A phenylalanine on a helix of the target, a CRISPR-associated protein from Bacillaceae, meets a leucine, a phenylalanine and a lysine from the starting design, a 76-residue minibinder. It belongs to a small hydrophobic patch bordered by charged side chains.

Target sequence: MAMYRAEVEITGTRPILFNCFSPECIPLERKEKNGVAGNNPEEWKNTYKTTDEGFLYVDGSYIHRCLINAAKFTKRGLQSTLAATLDTLTDKLVFENRKVPNQERITTDASQEVYIDIRSVKMAKTSSRHIRYRLASSIGWKTSFSILWDSSLINKELLESVCHDAGLFVGIGDNRSNGFGRFEVNSFKAIPLRNRRNA

Starting binder sequence: MSDEKLSLKEIWMALRIVSAALERNNFGEPQLQYDFLFIVKVAILNGELEKLKKYSKYLSLEVIKEAIEEARRSLS

Folding the sequences together gives this model.
């Protein structure tokens, strides 16, 4: 067993779309008065999370699942091995260059660092289309994370390949099948964990 | 012109360049572009670039070969 830790830095190559769901994101007055599911222009305000300092983040599980899903693009049979040994040590994937301004300043202008994404979606059981309003962040969003794994099962070059494939083929966030949440790997720095007996 | 085996870093860089070219070419839905990008990856790994000629509506084989050469130069 040869445990490695890696620090990985990534930069968004496509916009990322936020659609988190948590009790903190549910408005107290969520019920609709007449029972009709309708377009809510204000719903984007409940689709994202920020640190106390105001930076966007998602749960570390987003990148964990992204890496597991990416393994199939790297090597046949790798996914189950990766799922068995990968530990994603980061609990908040913080977007260090994406501070959310006052909500009144946020518009639909996709050239801005954060903006309101508006998309029409079709409801599964009706012929009606619904308008969804979600926070998005434009290309260039940056974040980093730490991972731990057994290098006797997956060597560091193979794990680095998984990280690159994760950015090219999988992505993070919502609506990834339409190209959201893709990224490039800027840095992959793997350090072996020291064995107490090699001193 | 070169038929030498690419390093992993050369492959990642080449795929990044091809991805950017697909974006500029803007053919098809994004998922189809990513499906094609994976086909390019497999063709590079297997040394079968000529099989990509049938996908010229996505990106010409010449552009893909140029991306590979650019990746090699960037890492030399």
């Amino acid at each position: 067993m040869a445990m490695y830790r890696a620090e990985v830095e990534i930069t968004g190559t496509r916009p990322i779309l936020f659609n988190c769901f948590s009790p903190e994101c549910i408005p107290l007055e969520r019920k609709e008065k007449n029972g009709v599911a309708g377009n809510n222009p204000e719903e984007w305000k409940n689709t994202y999370k920020t640190t106390d300092e105001g930076f966007l983040y998602v749960d570390g599980s987003y990148i964990h699942r992204c890496l597991i899903n990416a393994a199939k693009f790297t090597k046949r049979g790798l996914q189950s091995t990766l799922a068995a040994t990968l530990d994603t040590l980061t609990d908040k994937l913080v977007f260090e260059n994406r501070k959310v301004p006052n909500q009144e300043r946020i518009t639909t202008d996709a050239s801005q660092e954060v903006y309101i994404d508006i998309r029409s979606v079709k409801m599964a059981k009706t012929s009606s289309r619904h308008i969804r309003y979600r926070l998005a962040s434009s290309i260039g969003w940056k974040t980093s994370f730490s991972i731990l794994w057994d290098s006797s099962l997956i060597n560091k070059e193979l794990l680095e390949s998984v990280c690159h494939d994760a950015g090219l083929f999988v992505g993070i966030g919502d609506n990834r099948s339409n190209g959201f949440g893709r990224f490039e790997v800027n840095s992959f720095k793997a350090i072996p964990l020291r064995n107490r007996r090699n001193a | 012109m070169s038929d030498e085996k690419l390093s992993l870093k050369e492959i990642w860089m080449a795929l990044r360049i091809v991805s950017a070219a697909l974006e500029r070419n803007n053919f098809g839905e994004p998922q189809l572009q990513y499906d094609f990008l994976f086909i390019v990856k497999v063709a590079i790994l297997n040394g079968e670039l000529e099989k990509l000629k049938k996908y010229s509506k996505y990106l010409s084989l010449e552009v893909i070969k140029e991306a590979i050469e650019e990746a090699r130069r960037s890492l030399s």

That residue is target F169, and F73 and L168 complete the patch. The binder covers it mainly with helix 2, while helix 1 makes salt bridges to target R14, E160 and E184. All structures and binding outcomes here are computed predictions, with no experimental measurement behind them. Every replacement is in the binder, and each variant is compared with the running best, initially the starting design.

## Variant 1

With L8Y, E23N, Q31M and F38L, the design ranks far worse. No reliable pose emerges, so any explanation rests on the old contacts. Neutral asparagine cannot keep the salt bridge from binder E23 to target R14, and leucine offers target F73 and F169 less surface than the ring it replaces.

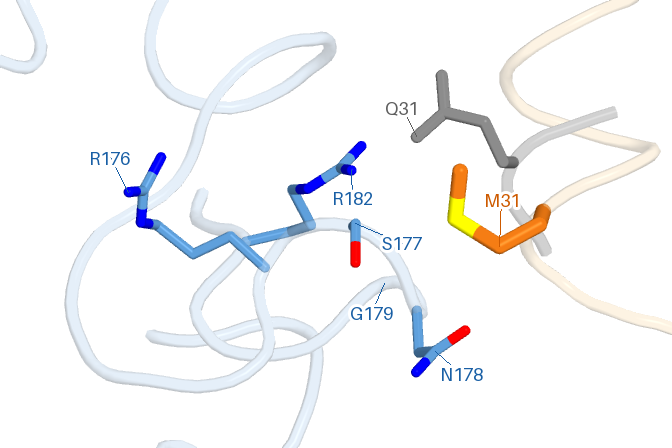
Q31M near target S177, N178 and R182, with the old side chain gray, the new one orange and target residues blue. Dashes in these pictures mark polar contacts in a single prediction; some don't hold up in repeat predictions, and the text doesn't count them.

## Variant 2

L8F, R16N, P30D and F38I together decrease predicted affinity sharply, leaving the binding mode uncertain. Binder R16 ordinarily pairs with target E184, and binder P30 rests against target N178. Losing that charge pair, along with the aromatic ring at position 38, plausibly loosens both helices.

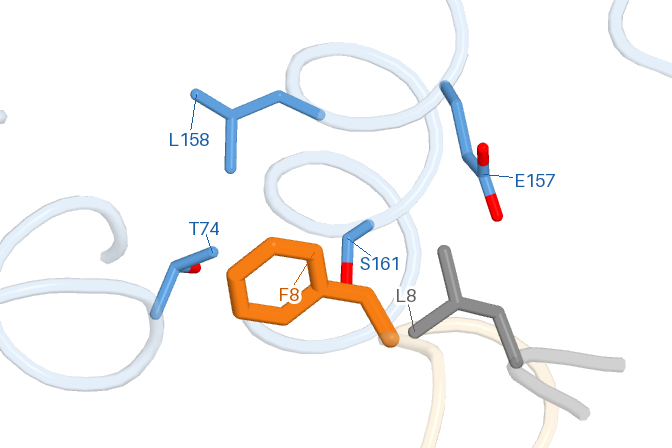
L8F beside target T74, E157, L158 and S161.

## Variant 3

A binder carrying E23D, P30R, Q31F and K41L is predicted to bind much more weakly. Its placement is unresolved. In the running best, K41 hydrogen-bonds to the backbone of target F73, pairs with D165 and lies against F169. Leucine could supply only the nonpolar part of this arrangement, though the other replacements may also contribute.

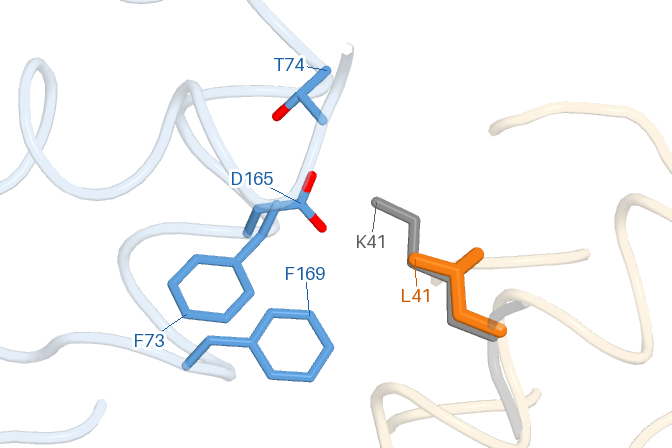
K41L laid onto the earlier pose, with target F73, T74, D165 and F169.

## Variant 4

Combining L8H, E23Q, Q33D and F38M ranks far worse and yields no dependable complex. Glutamine removes the charge facing target R14, and an aspartate at nearby binder position 33 does not rescue the variant. Flexible methionine may also be a poor substitute for a flat ring against target F73 and F169.

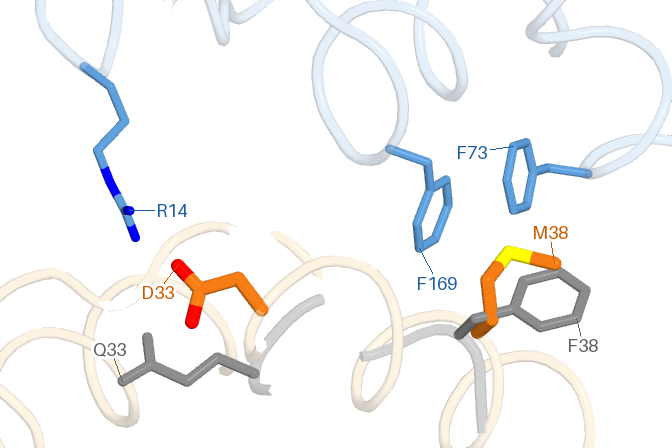
F38M and Q33D overlaid on the earlier pose, with target R14, F73 and F169.

## Variant 5

Predicted affinity decreases steeply with E23P and L37D. The new contacts cannot be assigned, but both replacements carry a chemical risk. Proline removes the salt bridge to target R14 and may distort helix 1, while aspartate puts a charge where binder L37 meets hydrophobic target L168 and F169.

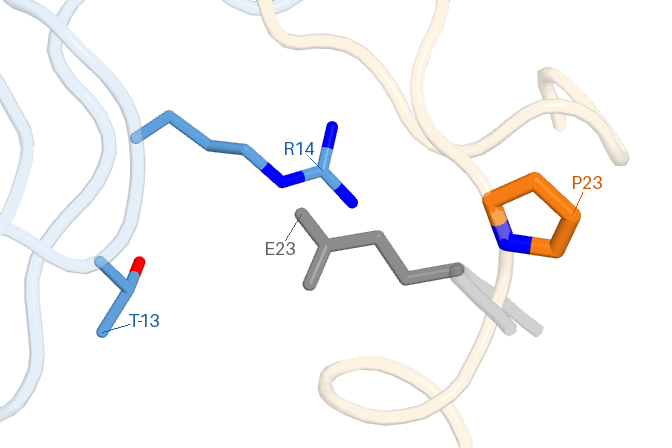
E23P superimposed on the earlier pose, beside target T13 and R14.

## Variant 6

The set K9R, P30K, L37K and K41E ranks far worse, with no trustworthy pose. Reversing the charge at binder position 41 would turn attraction to target D165 into repulsion. Lysine at position 37 would also bring a charged group to the hydrophobic patch, where shedding its water is costly.

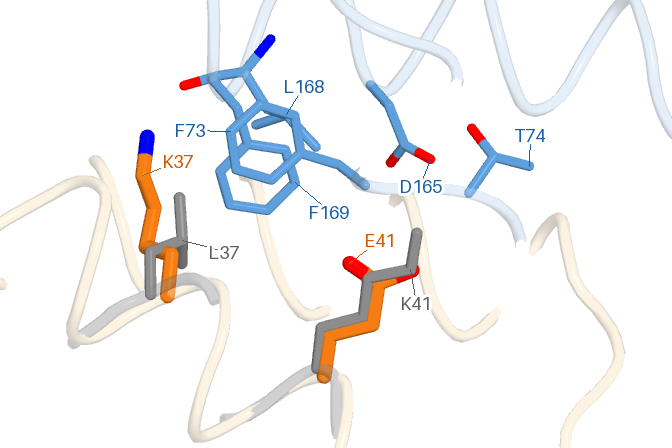
K41E and L37K laid onto the earlier pose, with target F73, D165, L168 and F169.

## Variant 7

E23A, P30I, L37K and F38Y give a design predicted to bind far more weakly. Its geometry is uncertain. Alanine cannot pair with target R14, and binder positions 37 and 38, which both touch target F169 in the running best, become more polar. Either effect could contribute.

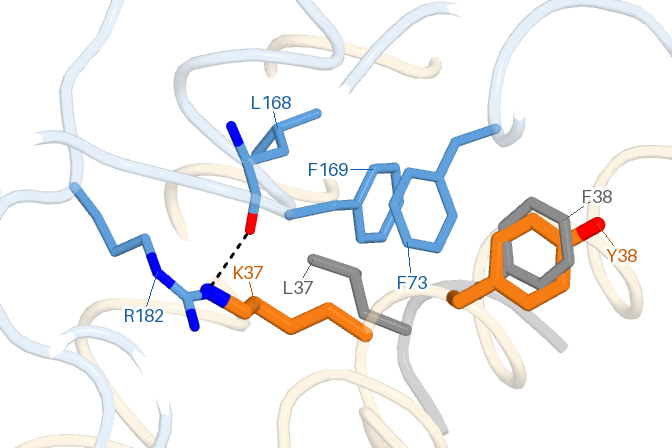
F38Y and L37K with target F73, L168, F169 and R182.

## Variant 8

After R16F and K41R, predicted affinity decreases greatly and the binder has no well-defined position. Phenylalanine forfeits the salt bridge to target E184. Arginine retains the charge at position 41, but its broader tip may fit poorly between target D165 and the F73 backbone. The two effects cannot be separated.

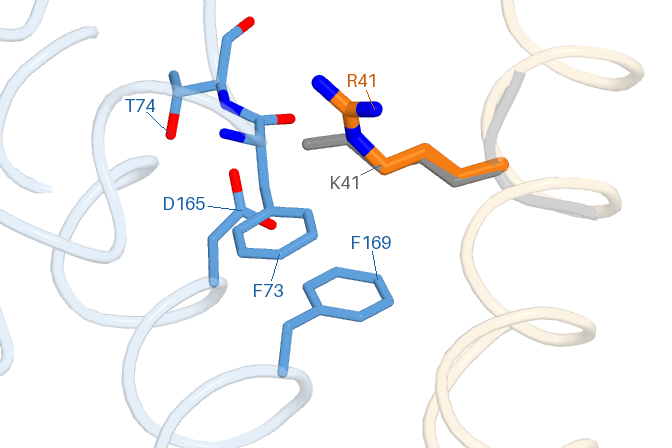
K41R overlaid on the earlier pose, among target F73, T74, D165 and F169.

## Variant 9

The pair K9H and K41N ranks far worse, without a credible bound structure. The original lysines reach target E160 and D165, respectively. Histidine is mostly uncharged at neutral pH and asparagine is short and neutral, so both salt bridges are probably lost.

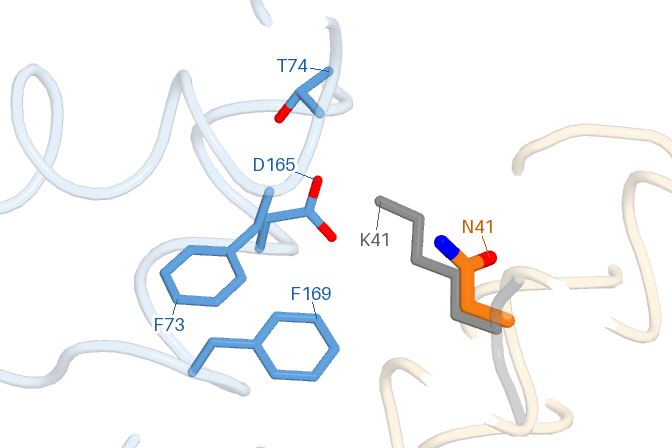
K41N set on the earlier pose, with target F73, T74, D165 and F169.

## Variant 10

With K9R, E23D, Y34A and F38L, the binder is predicted to bind much more weakly, and its pose is unreliable. The charges are preserved but their reach changes. Helix 2 also loses two rings: one that hydrogen-bonds through its hydroxyl to target R14, and one that contacts target F73 and F169.

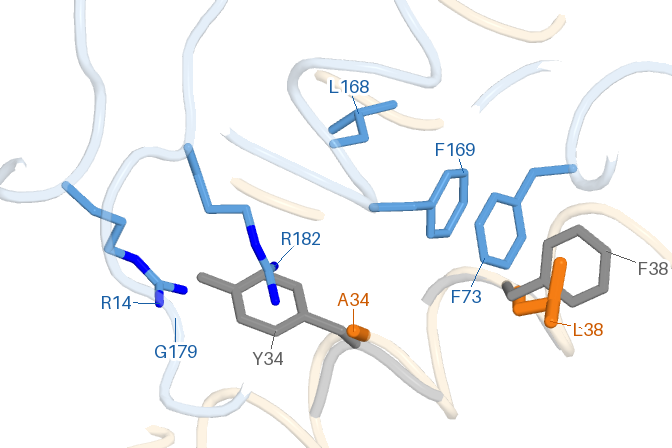
Y34A and F38L with target R14, F73, F169, G179 and R182.

## Variant 11

Y34V with S74I ranks better, and both replacements pass into the running best. Binder Y34 hydrogen-bonds to target R14 and leans on G179 and R182; the smaller valine instead meets target F169, a suitable partner for a nonpolar side chain.

Elsewhere, binder S19 gains a hydrogen bond to target R14 and binder R16 adds packing against target E184, while binder L37 loses its packing on target L168. This suggests that the interface resettles around the smaller residue. Position 74, in helix 4, has no lasting target contact before or after, but an indirect contribution remains possible.

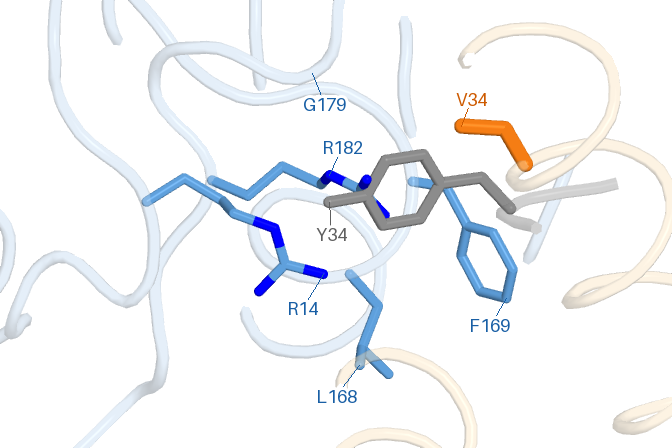
Y34V among target R14, L168, F169, G179 and R182.

## Variant 12

Predicted affinity decreases with A20E and P30S. Serine keeps the proline's contact with target N178 and adds hydrogen bonds to R182 and the backbone of G179, while binder position 20 stays out of steady contact. The contacts therefore do not explain the loss. Proline's rigidity may matter, or the new glutamate may carry a cost.

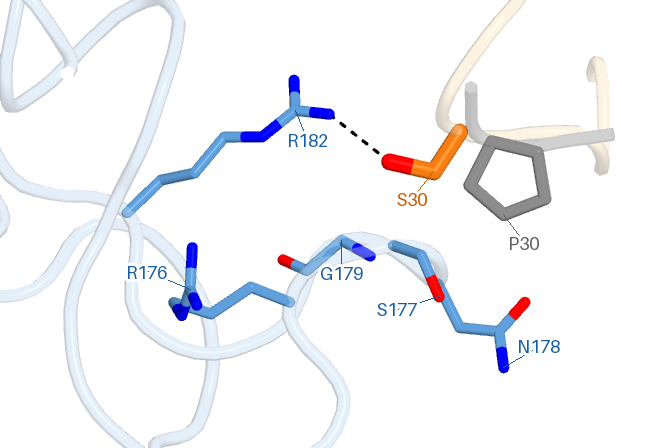
P30S beside target S177, N178, G179 and R182.

## Variant 13

The combination of V34Y and F38I ranks far worse and cannot be placed reliably. Because the starting design accommodates tyrosine at position 34, suspicion falls on isoleucine, whose branched shape may not reproduce a ring's fit against target F73 and F169. It is not tested alone, however.

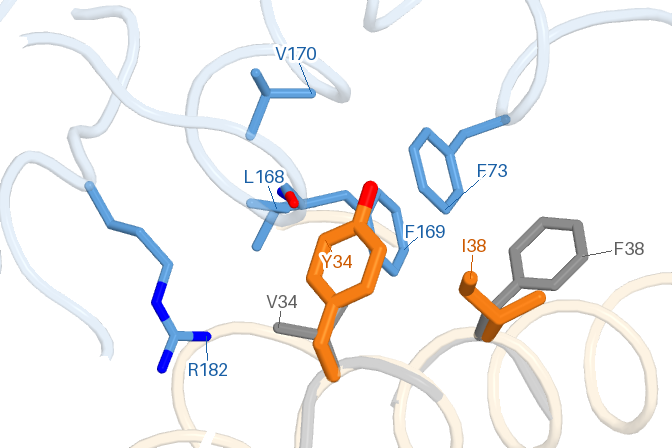
V34Y and F38I laid onto the earlier pose, with target F73, L168, F169 and R182.

## Variant 14

W12N, S19D, F38Y and K41S bring a large decrease in predicted affinity, with no settled pose. Asparagine is probably too small to cover target E160, S161 and H164 as tryptophan does. Serine lacks lysine's reach and charge toward target D165, and the hydrogen bonding from binder S19 to target R14 may also be disturbed.

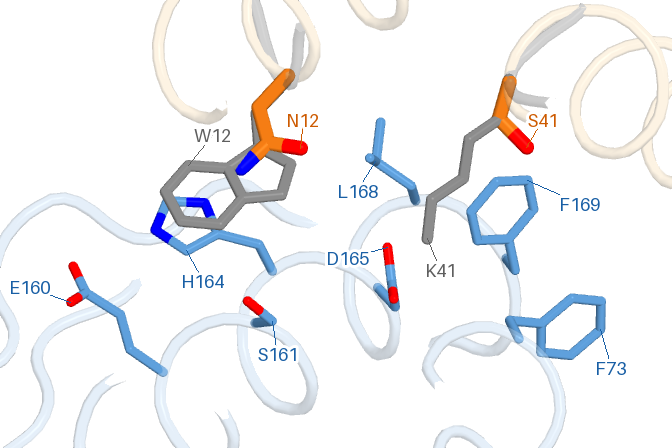
W12N and K41S overlaid on the earlier pose, with target F73, E160, S161, H164, D165 and F169.

## Variant 15

With W12Y and R16Q, the design is predicted to bind far more tightly and becomes the running best. Tyrosine keeps the tryptophan's packing against target S161 and H164, gives up E160, and reaches D165 and L168. It also hydrogen-bonds to target D165, so a ring tipped with a hydroxyl appears well suited to this partly polar surface.

Glutamine gives up the salt bridge to target E184 but still lies against it, adding contact with L168 and a hydrogen bond to the backbone of F183 in a target strand. Binder L37 also regains its packing on target L168. The gain belongs to the pair, since neither replacement is made separately.

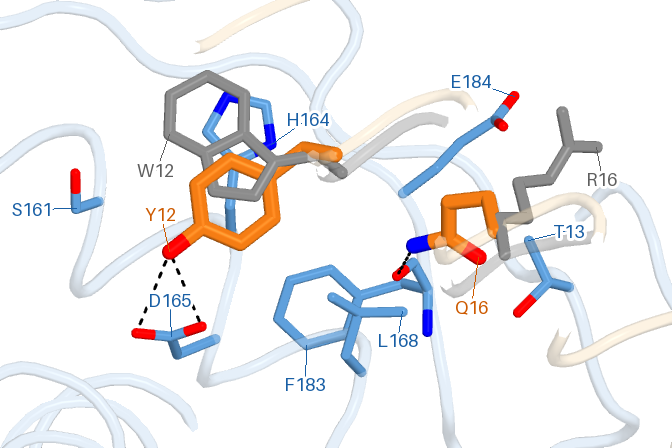
W12Y and R16Q with target S161, H164, D165, L168, F183 and E184.

## Variant 16

M13K, F27K, E29T and L49I increase predicted affinity, and all are carried forward. Where methionine has no stable contact, binder K13 forms a salt bridge from helix 1 to target E184, giving that acid a positive partner again. This is the most visible explanation, although loop positions 27 and 29 and helix 3 position 49 could act without steadily touching the target.

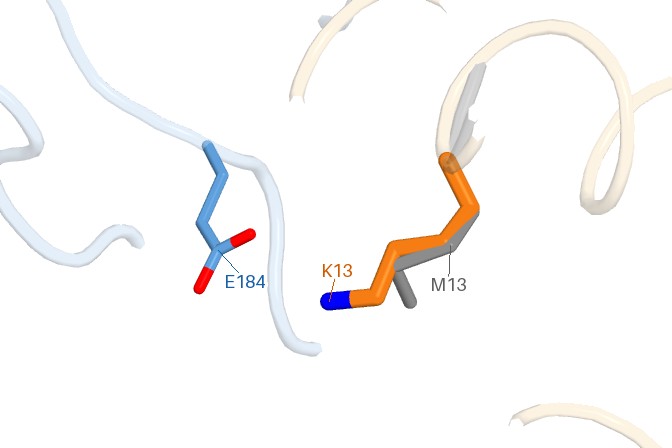
M13K beside target E184.

## Variant 17

The design with L8H, Y12Q, V34F and K41L ranks far worse, and its binding mode is unresolved. Target D165 stands to lose both the tyrosine's hydrogen bond and the lysine's charge. Phenylalanine also restores bulk at position 34, where valine now only grazes target F169 and R182.

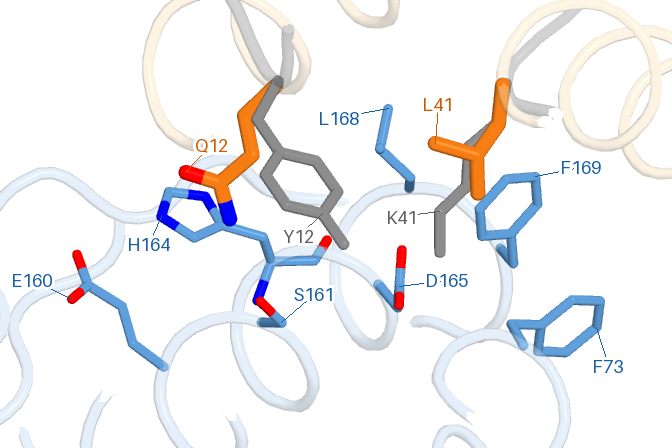
Y12Q and K41L laid onto the earlier pose, with target F73, H164, D165, L168 and F169.

## Variant 18

L8I and I39K leave predicted affinity essentially unchanged, and neither is kept. Binder L8 only brushes target E157 and S161, and isoleucine brushes S161 alone. Position 39 on helix 2 makes no persistent contact with either side chain, consistent with the neutral result.

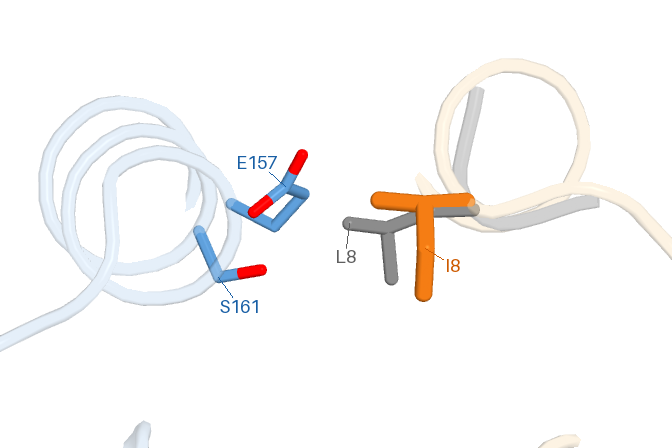
L8I near target E157 and S161.

## The final design and its site

The best design overall is variant 16, which ranks far better than the start and has a confidently predicted interface. It carries W12Y, M13K, R16Q, F27K, E29T, Y34V, L49I and S74I.

Final binder sequence: MSDEKLSLKEIYKALQIVSAALERNNKGTPQLQVDFLFIVKVAILNGEIEKLKKYSKYLSLEVIKEAIEEARRILS

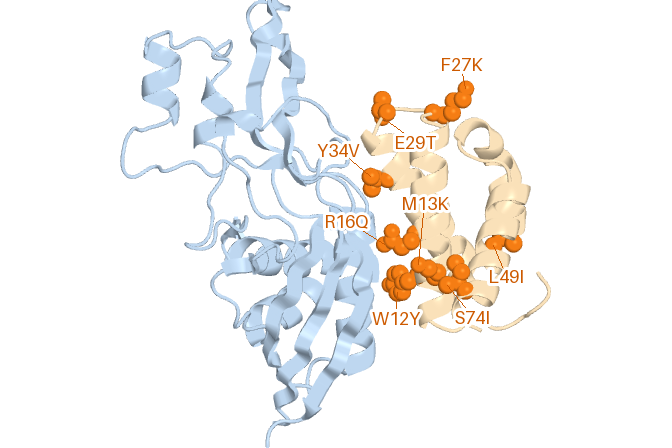
The final complex, with the target pale blue, the binder pale orange and side chains that differ from the start as orange spheres.

The predictions favor a nonpolar center, with binder L15 and L37 against target L168, and binder L37 and F38 against target F169. The ring of binder F38 also meets target F73. Beside them, lysine at position 41 combines packing on target F169, a salt bridge to D165 and a hydrogen bond to the F73 backbone. Elsewhere on helix 2, the favored design has proline at 30 against target N178 and a compact valine at 34.

Along helix 1, the predictions favor matched polar groups: tyrosine at 12 for target D165, lysine at 13 for target E184, glutamine at 16 for the target F183 backbone, and serine at 19 with glutamate at 23 for target R14.

They disfavor variants that put a charge at binder position 37 or replace binder E23, F38 or K41, although each such replacement comes with others and its individual cost is unknown. Extra hydrogen bonds do not by themselves ensure a gain: predicted affinity increases here only in designs that keep those residues and adjust the side chains around them.